Student: The binder covers a surface of strands, loops and a stretch of helix on a bacterial zinc metalloprotease.

The target sequence is: MHTFKNNKFRDYSVNVICNPRLKNSYIRVDHDNTITVKTPYESKRFINTLLDKKQDWIEKKIQQNALREPLQVNLEDEVLFFGEIISINSEEATLLRKKLHKMKAATPQNIQKAYDYFYKETARNYLTKEIKKYAAIMQLEFSALRFRKMRSRWGSCSSKRIITLNSELMKLDKELICYVVIHELAHLVHMNHSKDFHNLVEQYLPNSKQIRKRLKTMII

The starting design, a 68-residue minibinder, is: MLTEDELFDVIDEIIEMLEMHEEELNKEELEKFLRSAFFDILYDDEDANEESFEQFMKFLKDFIFPGL

Folding the sequences together gives this model.
Amino acid sequence: MHTFKNNKFRDYSVNVICNPRLKNSYIRVDHDNTITVKTPYESKRFINTLLDKKQDWIEKKIQQNALREPLQVNLEDEVLFFGEIISINSEEATLLRKKLHKMKAATPQNIQKAYDYFYKETARNYLTKEIKKYAAIMQLEFSALRFRKMRSRWGSCSSKRIITLNSELMKLDKELICYVVIHELAHLVHMNHSKDFHNLVEQYLPNSKQIRKRLKTMII
Amino acid sequence: MLTEDELFDVIDEIIEMLEMHEEELNKEELEKFLRSAFFDILYDDEDANEESFEQFMKFLKDFIFPGL
């Protein structure tokens, strides 16, 4: 098993993770435009051929990233909260500040764990109240509510009426959060994104189309 | 057996992998891809076996892709 870092493809950084046990080769384009290749092959020629073959897809992902401005905070000094960058010394950031002070070492992993803890705890506190409020307004019931960090979605609703909300929702402004809450509750009635589903969401959030478009530009 | 957090992490990776496929996969092709991707993602995990793959498929159908 071998990892290559700081490789280049055209103007972009390429991170190669080589594992001969893999059955397939995979490409990921991160929001900072770093390209990660997971592959069973160490051949630089093979990797370059794969990247060339998928170059249109890679360029599409890069163009999508350029339309999104990643929100950056000065770690240990700032936190993104309700769509705004706030100081670590703010009252709202008390949980994060305490967690950062209790770290054994200021490693990137420990700093990330502190931020993940903050988002999960504040999500539990805020989103529980919000979803119960809108569930009552919409006259809907869910069987369980869960919180976790997810990279692919802001929330999910199972066929067993279990709602999972992304703890990273706490980075978004309250209008976007409200949309996601109503969206997941609407799945208790309509499992797919039919016209009836969208009509239900619009009933409780009349400008939901514009809000949904804005949410698509947000980086998870 | 995998934890719920581990199952969601696998799903996050699989969705990214599926975005590379510009073509839609039929049901048989998708299931074959999901199996190979599951074991590729968890290649050194001692919990990666047929039982955990069945757990993953049930989780995927129930929580994420109920029509799958």
């Amino acid at each position: 098993m071998h990892t290559f870092k700081n490789n280049k493809f055209r103007d972009y950084s390429v991170n190669v993770i080589c594992n001969p046990r893999l059955k397939n080769s995979y490409i990921r384009v991160d929001h900072d435009n770093t390209i990660t290749v997971k592959t069973p092959y160490e051949s630089k020629r093979f990797i370059n051929t794969l990247l060339d073959k998928k170059q249109d897809w890679i360029e599409k992902k890069i163009q999508q990233n350029a339309l999104r401005e990643p929100l950056q905070v000065n770690l240990e000094d700032e936190v993104l909260f309700f769509g705004e960058i706030i100081s670590i010394n703010s009252e709202e950031a008390t949980l994060l500040r305490k967690k950062l002070h209790k770290m054994k070492a200021a490693t990137p992993q420990n700093i990330q764990k502190a931020y993940d803890y903050f988002y999960k705890e504040t999500a539990r506190n805020y989103l529980t109240k919000e979803i119960k409020k809108y569930a009552a307004i919409m006259q809907l019931e869910f069987s369980a509510l869960r919180f976790r960090k997810m990279r692919s979605r802001w929330g999910s609703c199972s066929s067993k009426r279990i709602i999972t909300l992304n703890s990273e929702l706490m980075k978004l402004d309250k209008e976007l959060i409200c949309y996601v809450v109503i969206h997941e509750l609407a799945h208790l009635v309509h499992m797919n994104h039919s016209k009836d589903f969208h009509n239900l969401v619009e009933q409780y959030l009349p400008n939901s189309k514009q809000i949904r478009k804005r949410l698509k530009t947000m980086i998870i | 057996m995998l934890t719920e957090d581990e199952l969601f992490d696998v799903i996050d990776e699989i969705i990214e992998m599926l975005e590379m496929h510009e073509e839609e996969l039929n049901k048989e092709e998708l299931e074959k891809f999901l199996r190979s991707a599951f074991f590729d993602i968890l290649y050194d995990d001692e919990d990666a076996n047929e039982e955990s793959f069945e757990q993953f498929m049930k989780f995927l159908k129930d929580f994420i892709f109920p029509g799958l």

What is that surface like?

Tutor: It is rich in arginine and lysine, with aromatic side chains at target Tyr26 and Trp57. All structures and binding effects here are computed predictions, with no measurements behind them. We compare each variant with the reference, the best design so far.

Student: Take M17E with F63Q. Binder Met17, in helix 1, rests on target Tyr26, and binder Phe63, in helix 3, on target Ser158 and Ile162. Is predicted binding diminished?

Tutor: Yes, greatly, and no reliable pose emerges. Polar replacements probably weaken the nonpolar packing, though either change could be responsible.

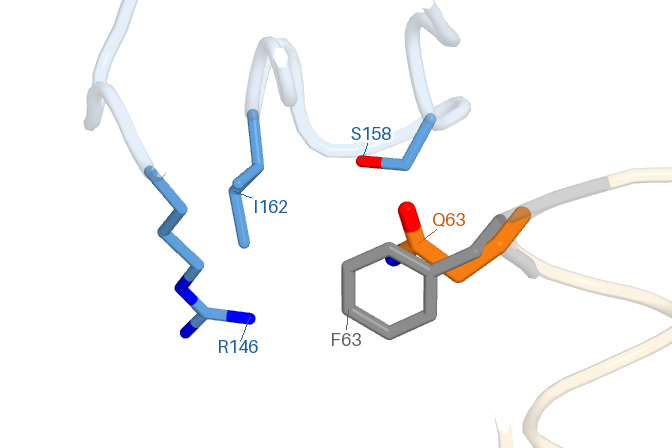
F63Q overlaid on the reference pose, with the old side chain gray, the new one orange, and target Arg146, Ser158 and Ile162 blue. Each close-up shows one of several predicted models, with close polar atoms joined by dashes; the text counts only contacts that most of the models share.

Student: Binder Phe8, in helix 1, lies against target Arg148, Met150 and Thr164. Binder Asp62 hydrogen-bonds to target Ser159 and touches Lys160. Say whether F8W with D62T raises predicted binding.

Tutor: It doesn't; it lowers it. The placement is uncertain, but tryptophan may crowd its site, and threonine gives up a negative charge beside a lysine.

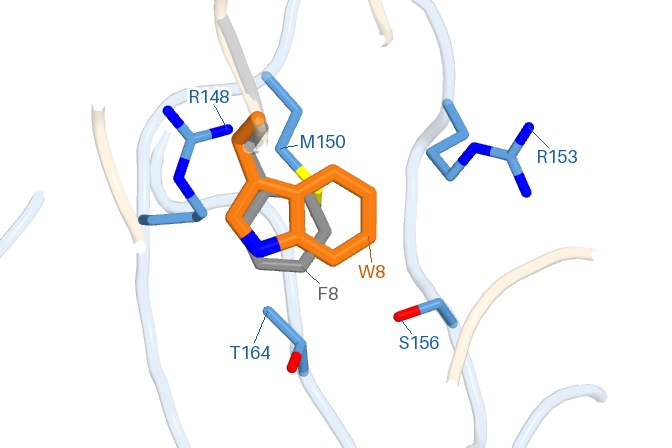
F8W overlaid on the reference pose, near target Arg148, Met150 and Thr164.

Student: Binder Glu4 forms a salt bridge with target Arg146, a helical turn from binder Phe8 on target Arg148. Should E4M with F8I be considered a predicted downgrade?

Tutor: Yes, a downgrade, with no dependable pose. Methionine cannot keep the salt bridge, and isoleucine may cover the target's strand less well than a flat ring.

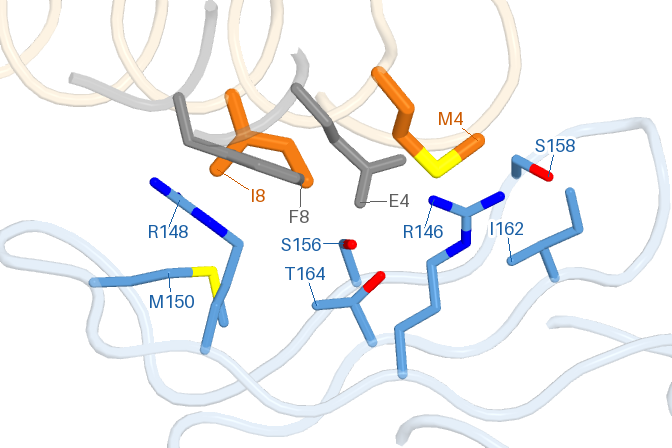
F8I and E4M, with target Arg146, Arg148, Met150 and Thr164.

Student: Binder Asp40, in helix 2, hydrogen-bonds to the backbone of target Lys23 and Asn24 and the side chains of Asn24 and Tyr26. Binder Asp62 bonds to target Ser159. Is it correct that D40N with D62N is predicted to outperform the reference?

Tutor: Incorrect; it underperforms, and its contacts are unresolved. Both changes keep the shape but remove the charge and turn an acceptor oxygen into a donor group, which plausibly matters at one site or both.

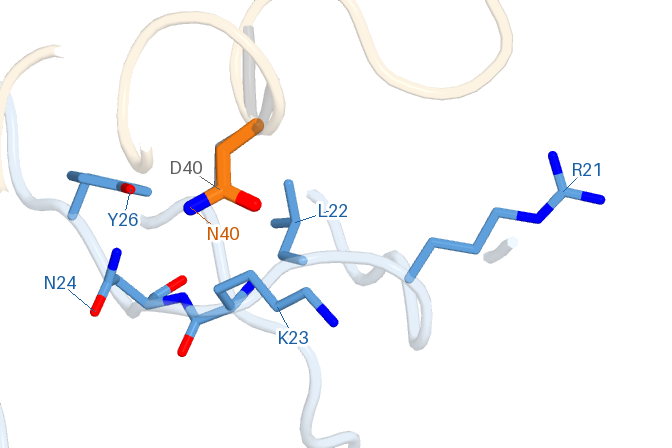
D40N overlaid on the reference pose, beside target Lys23, Asn24 and Tyr26.

Student: Now D40N comes with D12F. Binder Asp12, in helix 1, hydrogen-bonds to the backbone of target Arg151 and Ser152, and to that serine's side chain. Is modelled binding diminished?

Tutor: Yes, severely, and the binder finds no convincing position. Aspartate suits loops that expose backbone NH groups, so this pair may loosen two anchors at once.

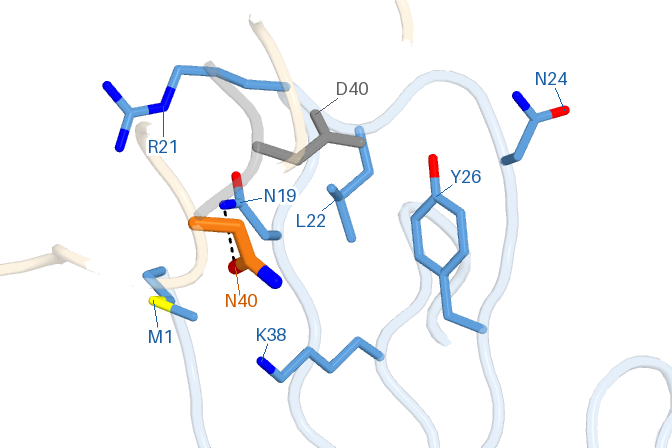
D40N, with target Arg21, Leu22, Asn24 and Tyr26.

Student: D40E with F63H alters the aspartate at the target's Lys23 loop and the ring on target Ser158. Say whether that raises predicted binding.

Tutor: It doesn't; it lowers it, leaving the pose in doubt. Glutamate keeps the charge but may be too long for the loop, or the more polar histidine may pack poorly.

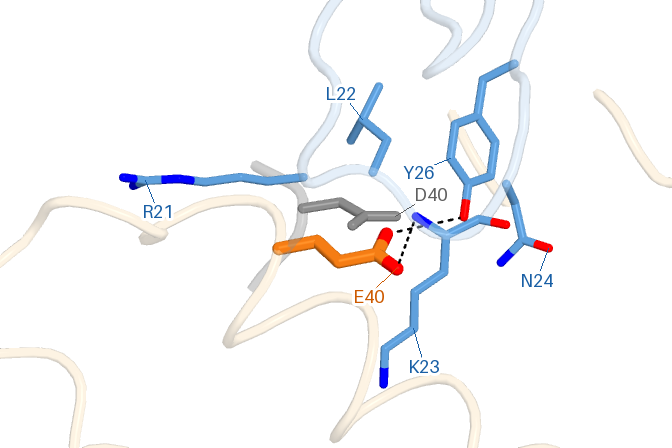
D40E, with target Leu22, Lys23, Asn24 and Tyr26.

Student: In the binder's loops, Tyr43 touches target Met1 and Asn19, while Ile64 touches target Arg153. Is Y43I with I64N a predicted downgrade?

Tutor: No, a large upgrade, and both changes enter the reference. Binder Ile43 now lies against target Arg21, and binder Asn64 against target Ser159 and Met191. Binder Met20 and His21 also reach target Lys54, while binder Phe63 leaves target Ile162. The whole binder may seat better, but neither change can take the credit alone.

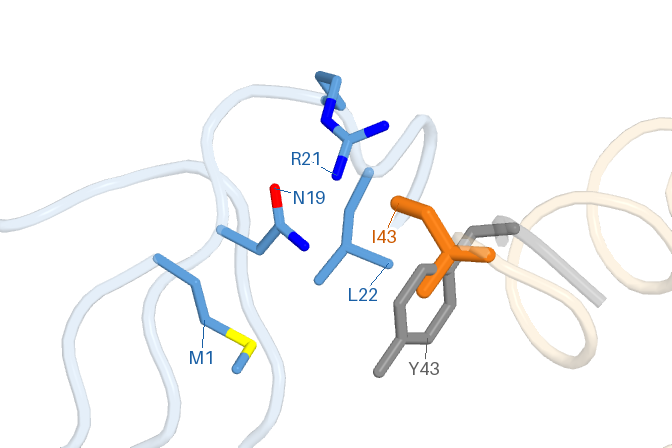
Y43I, with target Met1, Asn19, Arg21 and Leu22.

Student: In helix 2, binder Ser36 touches target Lys23 and hydrogen-bonds to Asn24, while binder Ala37 grazes target Asn24 and Tyr26. Is it correct that S36H with A37F is predicted to outperform the new reference?

Tutor: Incorrect; it underperforms badly, with no trustworthy pose. There is probably too little room for two rings where this helix meets the target's loop.

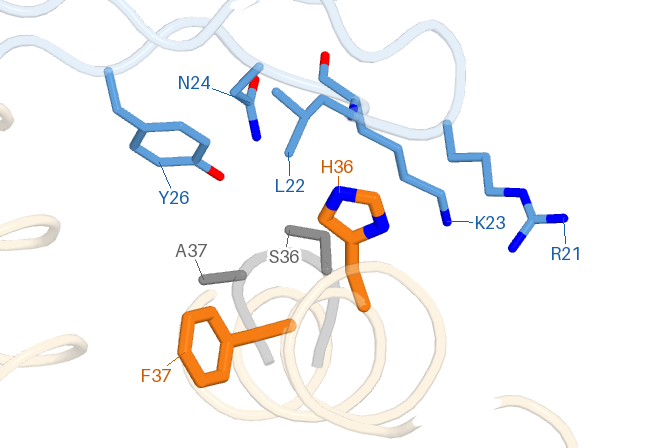
S36H and A37F, with target Lys23, Asn24 and Tyr26.

Student: Binder Glu13 only brushes target Arg151, and binder Asn64 meets target Ser159 and Met191. Is computed binding diminished by E13I with N64G?

Tutor: Yes, sharply. The new contacts cannot be assigned, but glycine may slacken the binder's loop, and isoleucine removes an acid near a basic patch.

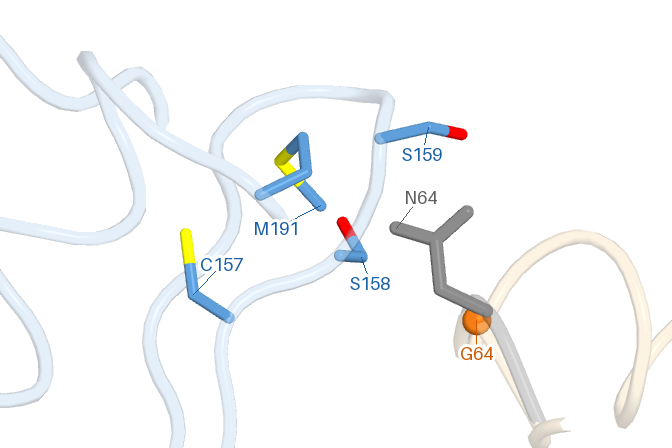
N64G overlaid on the reference pose, near target Ser159 and Met191.

Student: Binder Asp12 holds the target's Arg151 and Ser152 backbone, whereas binder Phe33 hardly reaches target Asn24. Say whether D12N with F33E raises predicted binding.

Tutor: It doesn't; it lowers it greatly, and no clear pose remains. Asparagine may accept those hydrogen bonds less well, and losing the phenylalanine could unsettle the binder's own fold.

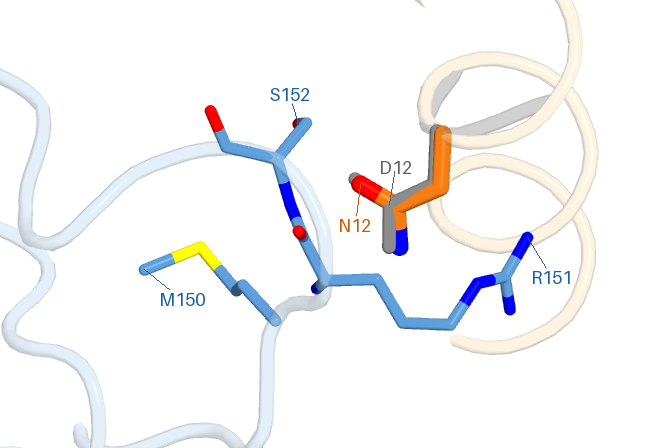
D12N overlaid on the reference pose, beside target Met150, Arg151 and Ser152.

Student: E4Q with D40G changes the partner of target Arg146 and the aspartate bonded to target Lys23, Asn24 and Tyr26. Should we expect a downgrade?

Tutor: Yes, a large one is predicted, without a settled pose. Glutamine cannot form a salt bridge and glycine has no side chain to offer the loop, so both attachments probably suffer.

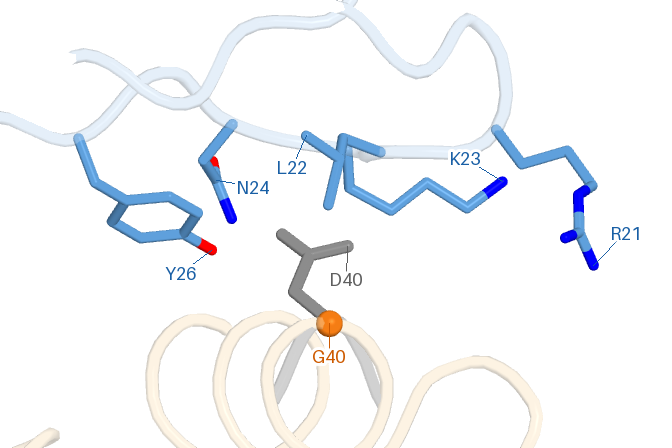
D40G overlaid on the reference pose, near target Lys23, Asn24 and Tyr26.

Student: Binder Met17 rests on target Tyr26, which binder Ala37 just skims. Is it correct that M17W with A37W outperforms the reference in the predictions?

Tutor: Incorrect; it falls far short and cannot be placed reliably. Two tryptophans around the same tyrosine probably overfill the space.

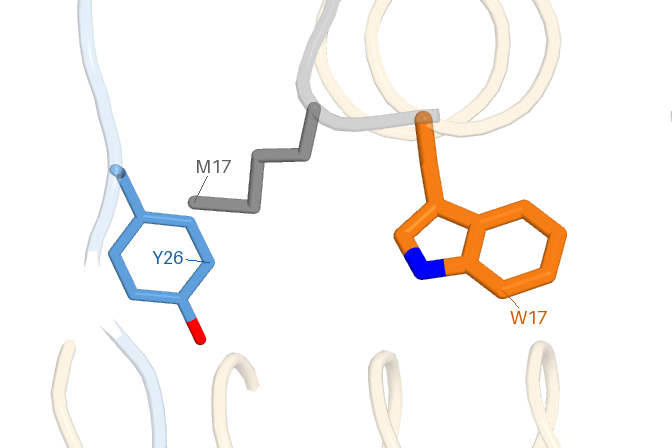
M17W overlaid on the reference pose, beside target Tyr26.

Student: In helix 1, binder Asp5 forms a salt bridge with target Arg148. Binder Glu19 forms one with target Lys61, plus a backbone hydrogen bond with Trp57. Is predicted binding diminished by D5F with E19L?

Tutor: Yes, greatly. Binder Phe5 leans on target Arg148 and binder Leu19 keeps the backbone bond, but both salt bridges vanish. The new packing, even with an added bridge from binder Glu13 to target Arg151, apparently cannot replace them.

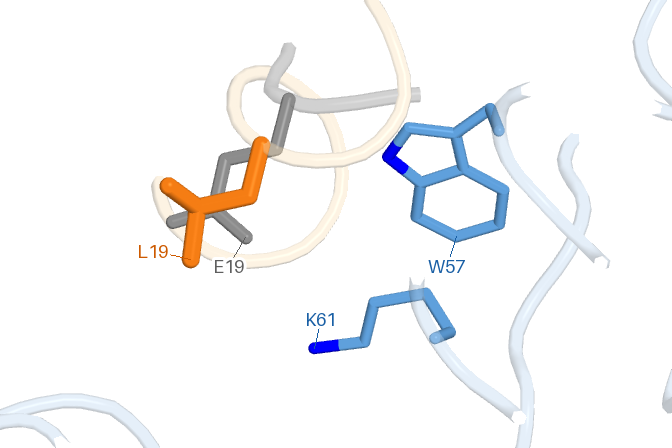
E19L, with target Trp57 and Lys61.

Student: Binder Phe8 sits against target Arg148, and binder Glu19 pairs with target Lys61. Say whether F8E with E19D raises predicted binding.

Tutor: It does, and both changes are carried forward. Binder Glu8 still touches target Arg148 and adds salt bridges to Arg146 and Arg153. Binder Asp19 keeps the bridge to target Lys61 and gains a hydrogen bond to Trp57, while binder Ile11 now meets target Arg153. An acid seems well suited to this arginine cluster, although the shorter side chain at position 19 may contribute too.

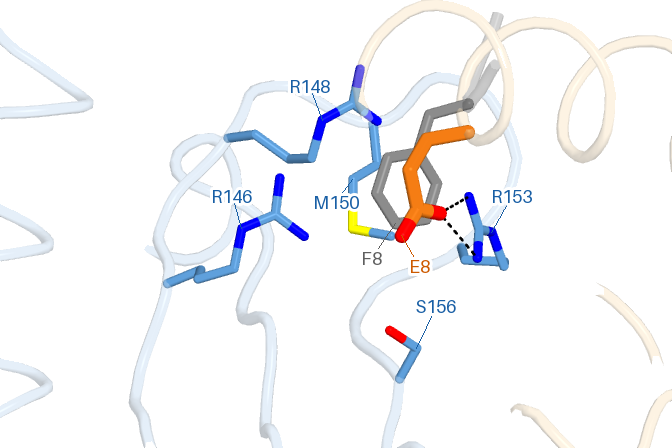
F8E, with target Arg146, Arg148 and Arg153.

Student: Binder Met17 still contacts target Tyr26, while binder Asp45, in a loop, has no lasting partner on the target. Should M17I with D45N count as a predicted downgrade?

Tutor: No, an upgrade, and this variant becomes the reference. Binder Ile17 stays on target Tyr26, which binder Phe33 leaves, and binder Asn45 remains unengaged. Binder Glu22 gains a salt bridge to target Lys54 and contact with Trp57. Compact isoleucine may help the end of helix 1 settle, but the contacts don't reveal which change matters.

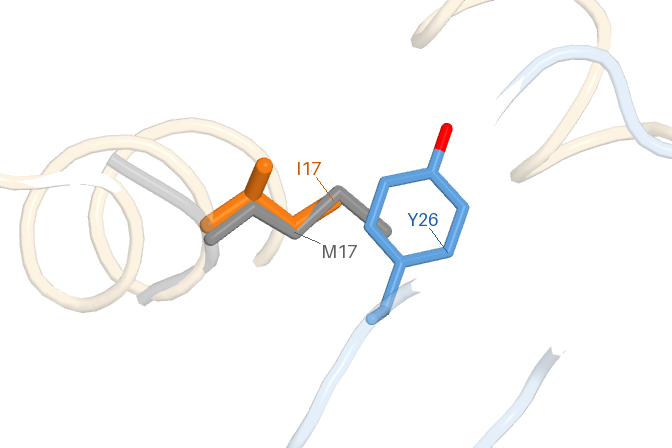
M17I, with target Tyr26.

Student: Binder Asp5 has a salt bridge and a backbone hydrogen bond with target Arg148, and binder Ile15 nestles against target Ser152 and Arg153. Is it correct that D5N with I15L is predicted to outperform the reference?

Tutor: Incorrect; it underperforms. Binder Leu15 keeps the same neighbours, while binder Asn5 retains only the backbone bond. The lost charge is the likelier cause, despite contacts gained elsewhere, though leucine's shape could also matter.

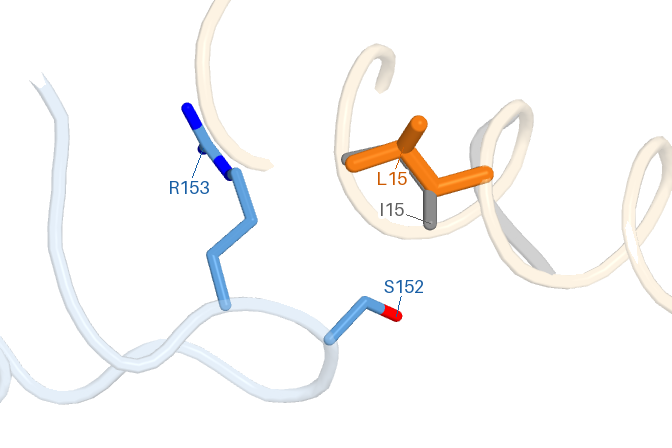
I15L, with target Ser152 and Arg153.

Student: Binder Glu8 touches target Arg148 and forms a salt bridge with Arg153, while binder Glu16 pairs with target Arg151. Is modelled binding diminished by E8W with E16D?

Tutor: Yes, by a wide margin. Binder Asp16 keeps its bridge, and binder Trp8 spreads over target Arg148, Met150, Arg153 and Ser156. Yet target Arg153 loses its salt bridges to binder positions 8 and 12, and its contact with binder Ile11. Broader packing seems a poor trade for those charge pairs.

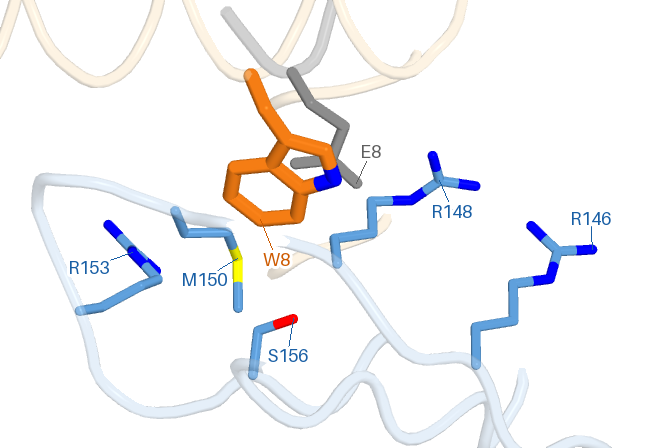
E8W, with target Arg148, Met150, Arg153 and Ser156.

Student: Binder Ile11 lies against target Arg153, and binder Asn64 against target Met191. Say whether I11Q with N64W raises predicted binding.

Tutor: It doesn't; it lowers it steeply. Binder Gln11 hydrogen-bonds to target Arg153, but binder Trp64 finds no stable contact, and binder Asp5 loses its hold on target Arg148. Either change may shift helix 1 along the arginine cluster.

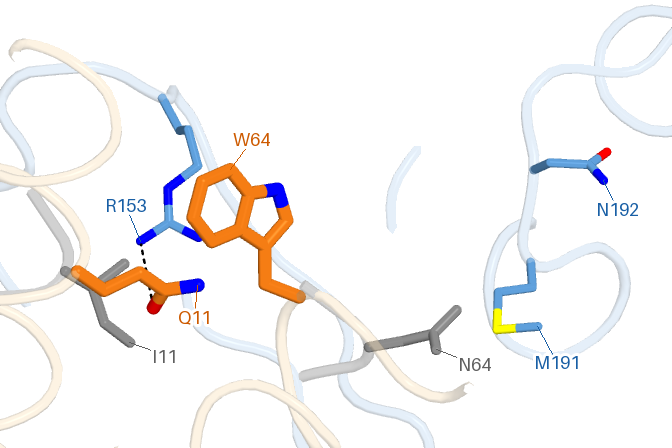
I11Q and N64W, with target Arg153, Met191 and Asn192.

Student: Which design comes out best overall?

Tutor: The one carrying Y43I, I64N, F8E, E19D, M17I and D45N. It is predicted to bind far better than the start, and its interface is modelled with confidence.

Its sequence is: MLTEDELEDVIDEIIEILDMHEEELNKEELEKFLRSAFFDILIDNEDANEESFEQFMKFLKDFNFPGL

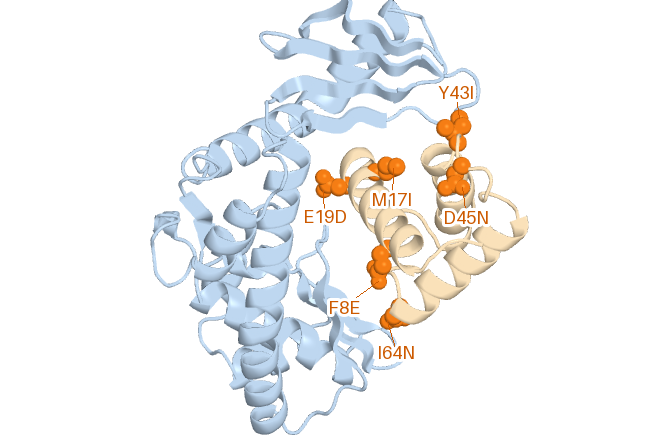
The final complex, with the target pale blue, the binder pale orange and the side chains that differ from the start as orange spheres.

Student: So what does this target want from a binder?

Tutor: The changes come in pairs, so lessons about single positions are inferences. Above all, the predictions favor an acidic helix 1. Binder Glu4, Asp5, Glu8, Asp9, Asp12 and Glu16 face target Arg146, Arg148, Arg151 and Arg153, while binder Asp19 and Glu22 pair with target Lys61 and Lys54. Aspartate is favored at binder positions 12 and 40, where it bonds to the backbone of target loops.

They also favor moderately sized nonpolar side chains: binder Ile11 and Ile15 on target Arg153, binder Ile17 and Met20 on target Tyr26, and binder Ile43 on target Arg21 and Leu22. Near the binder's end, Asp62, Phe63 and Asn64 cover the target around Ser158, Ser159 and Met191.

The predictions argue against neutralizing the interface acids, enlarging binder Ser36 and Ala37, making binder position 63 polar, or putting tryptophan at binder positions 8, 17 or 64.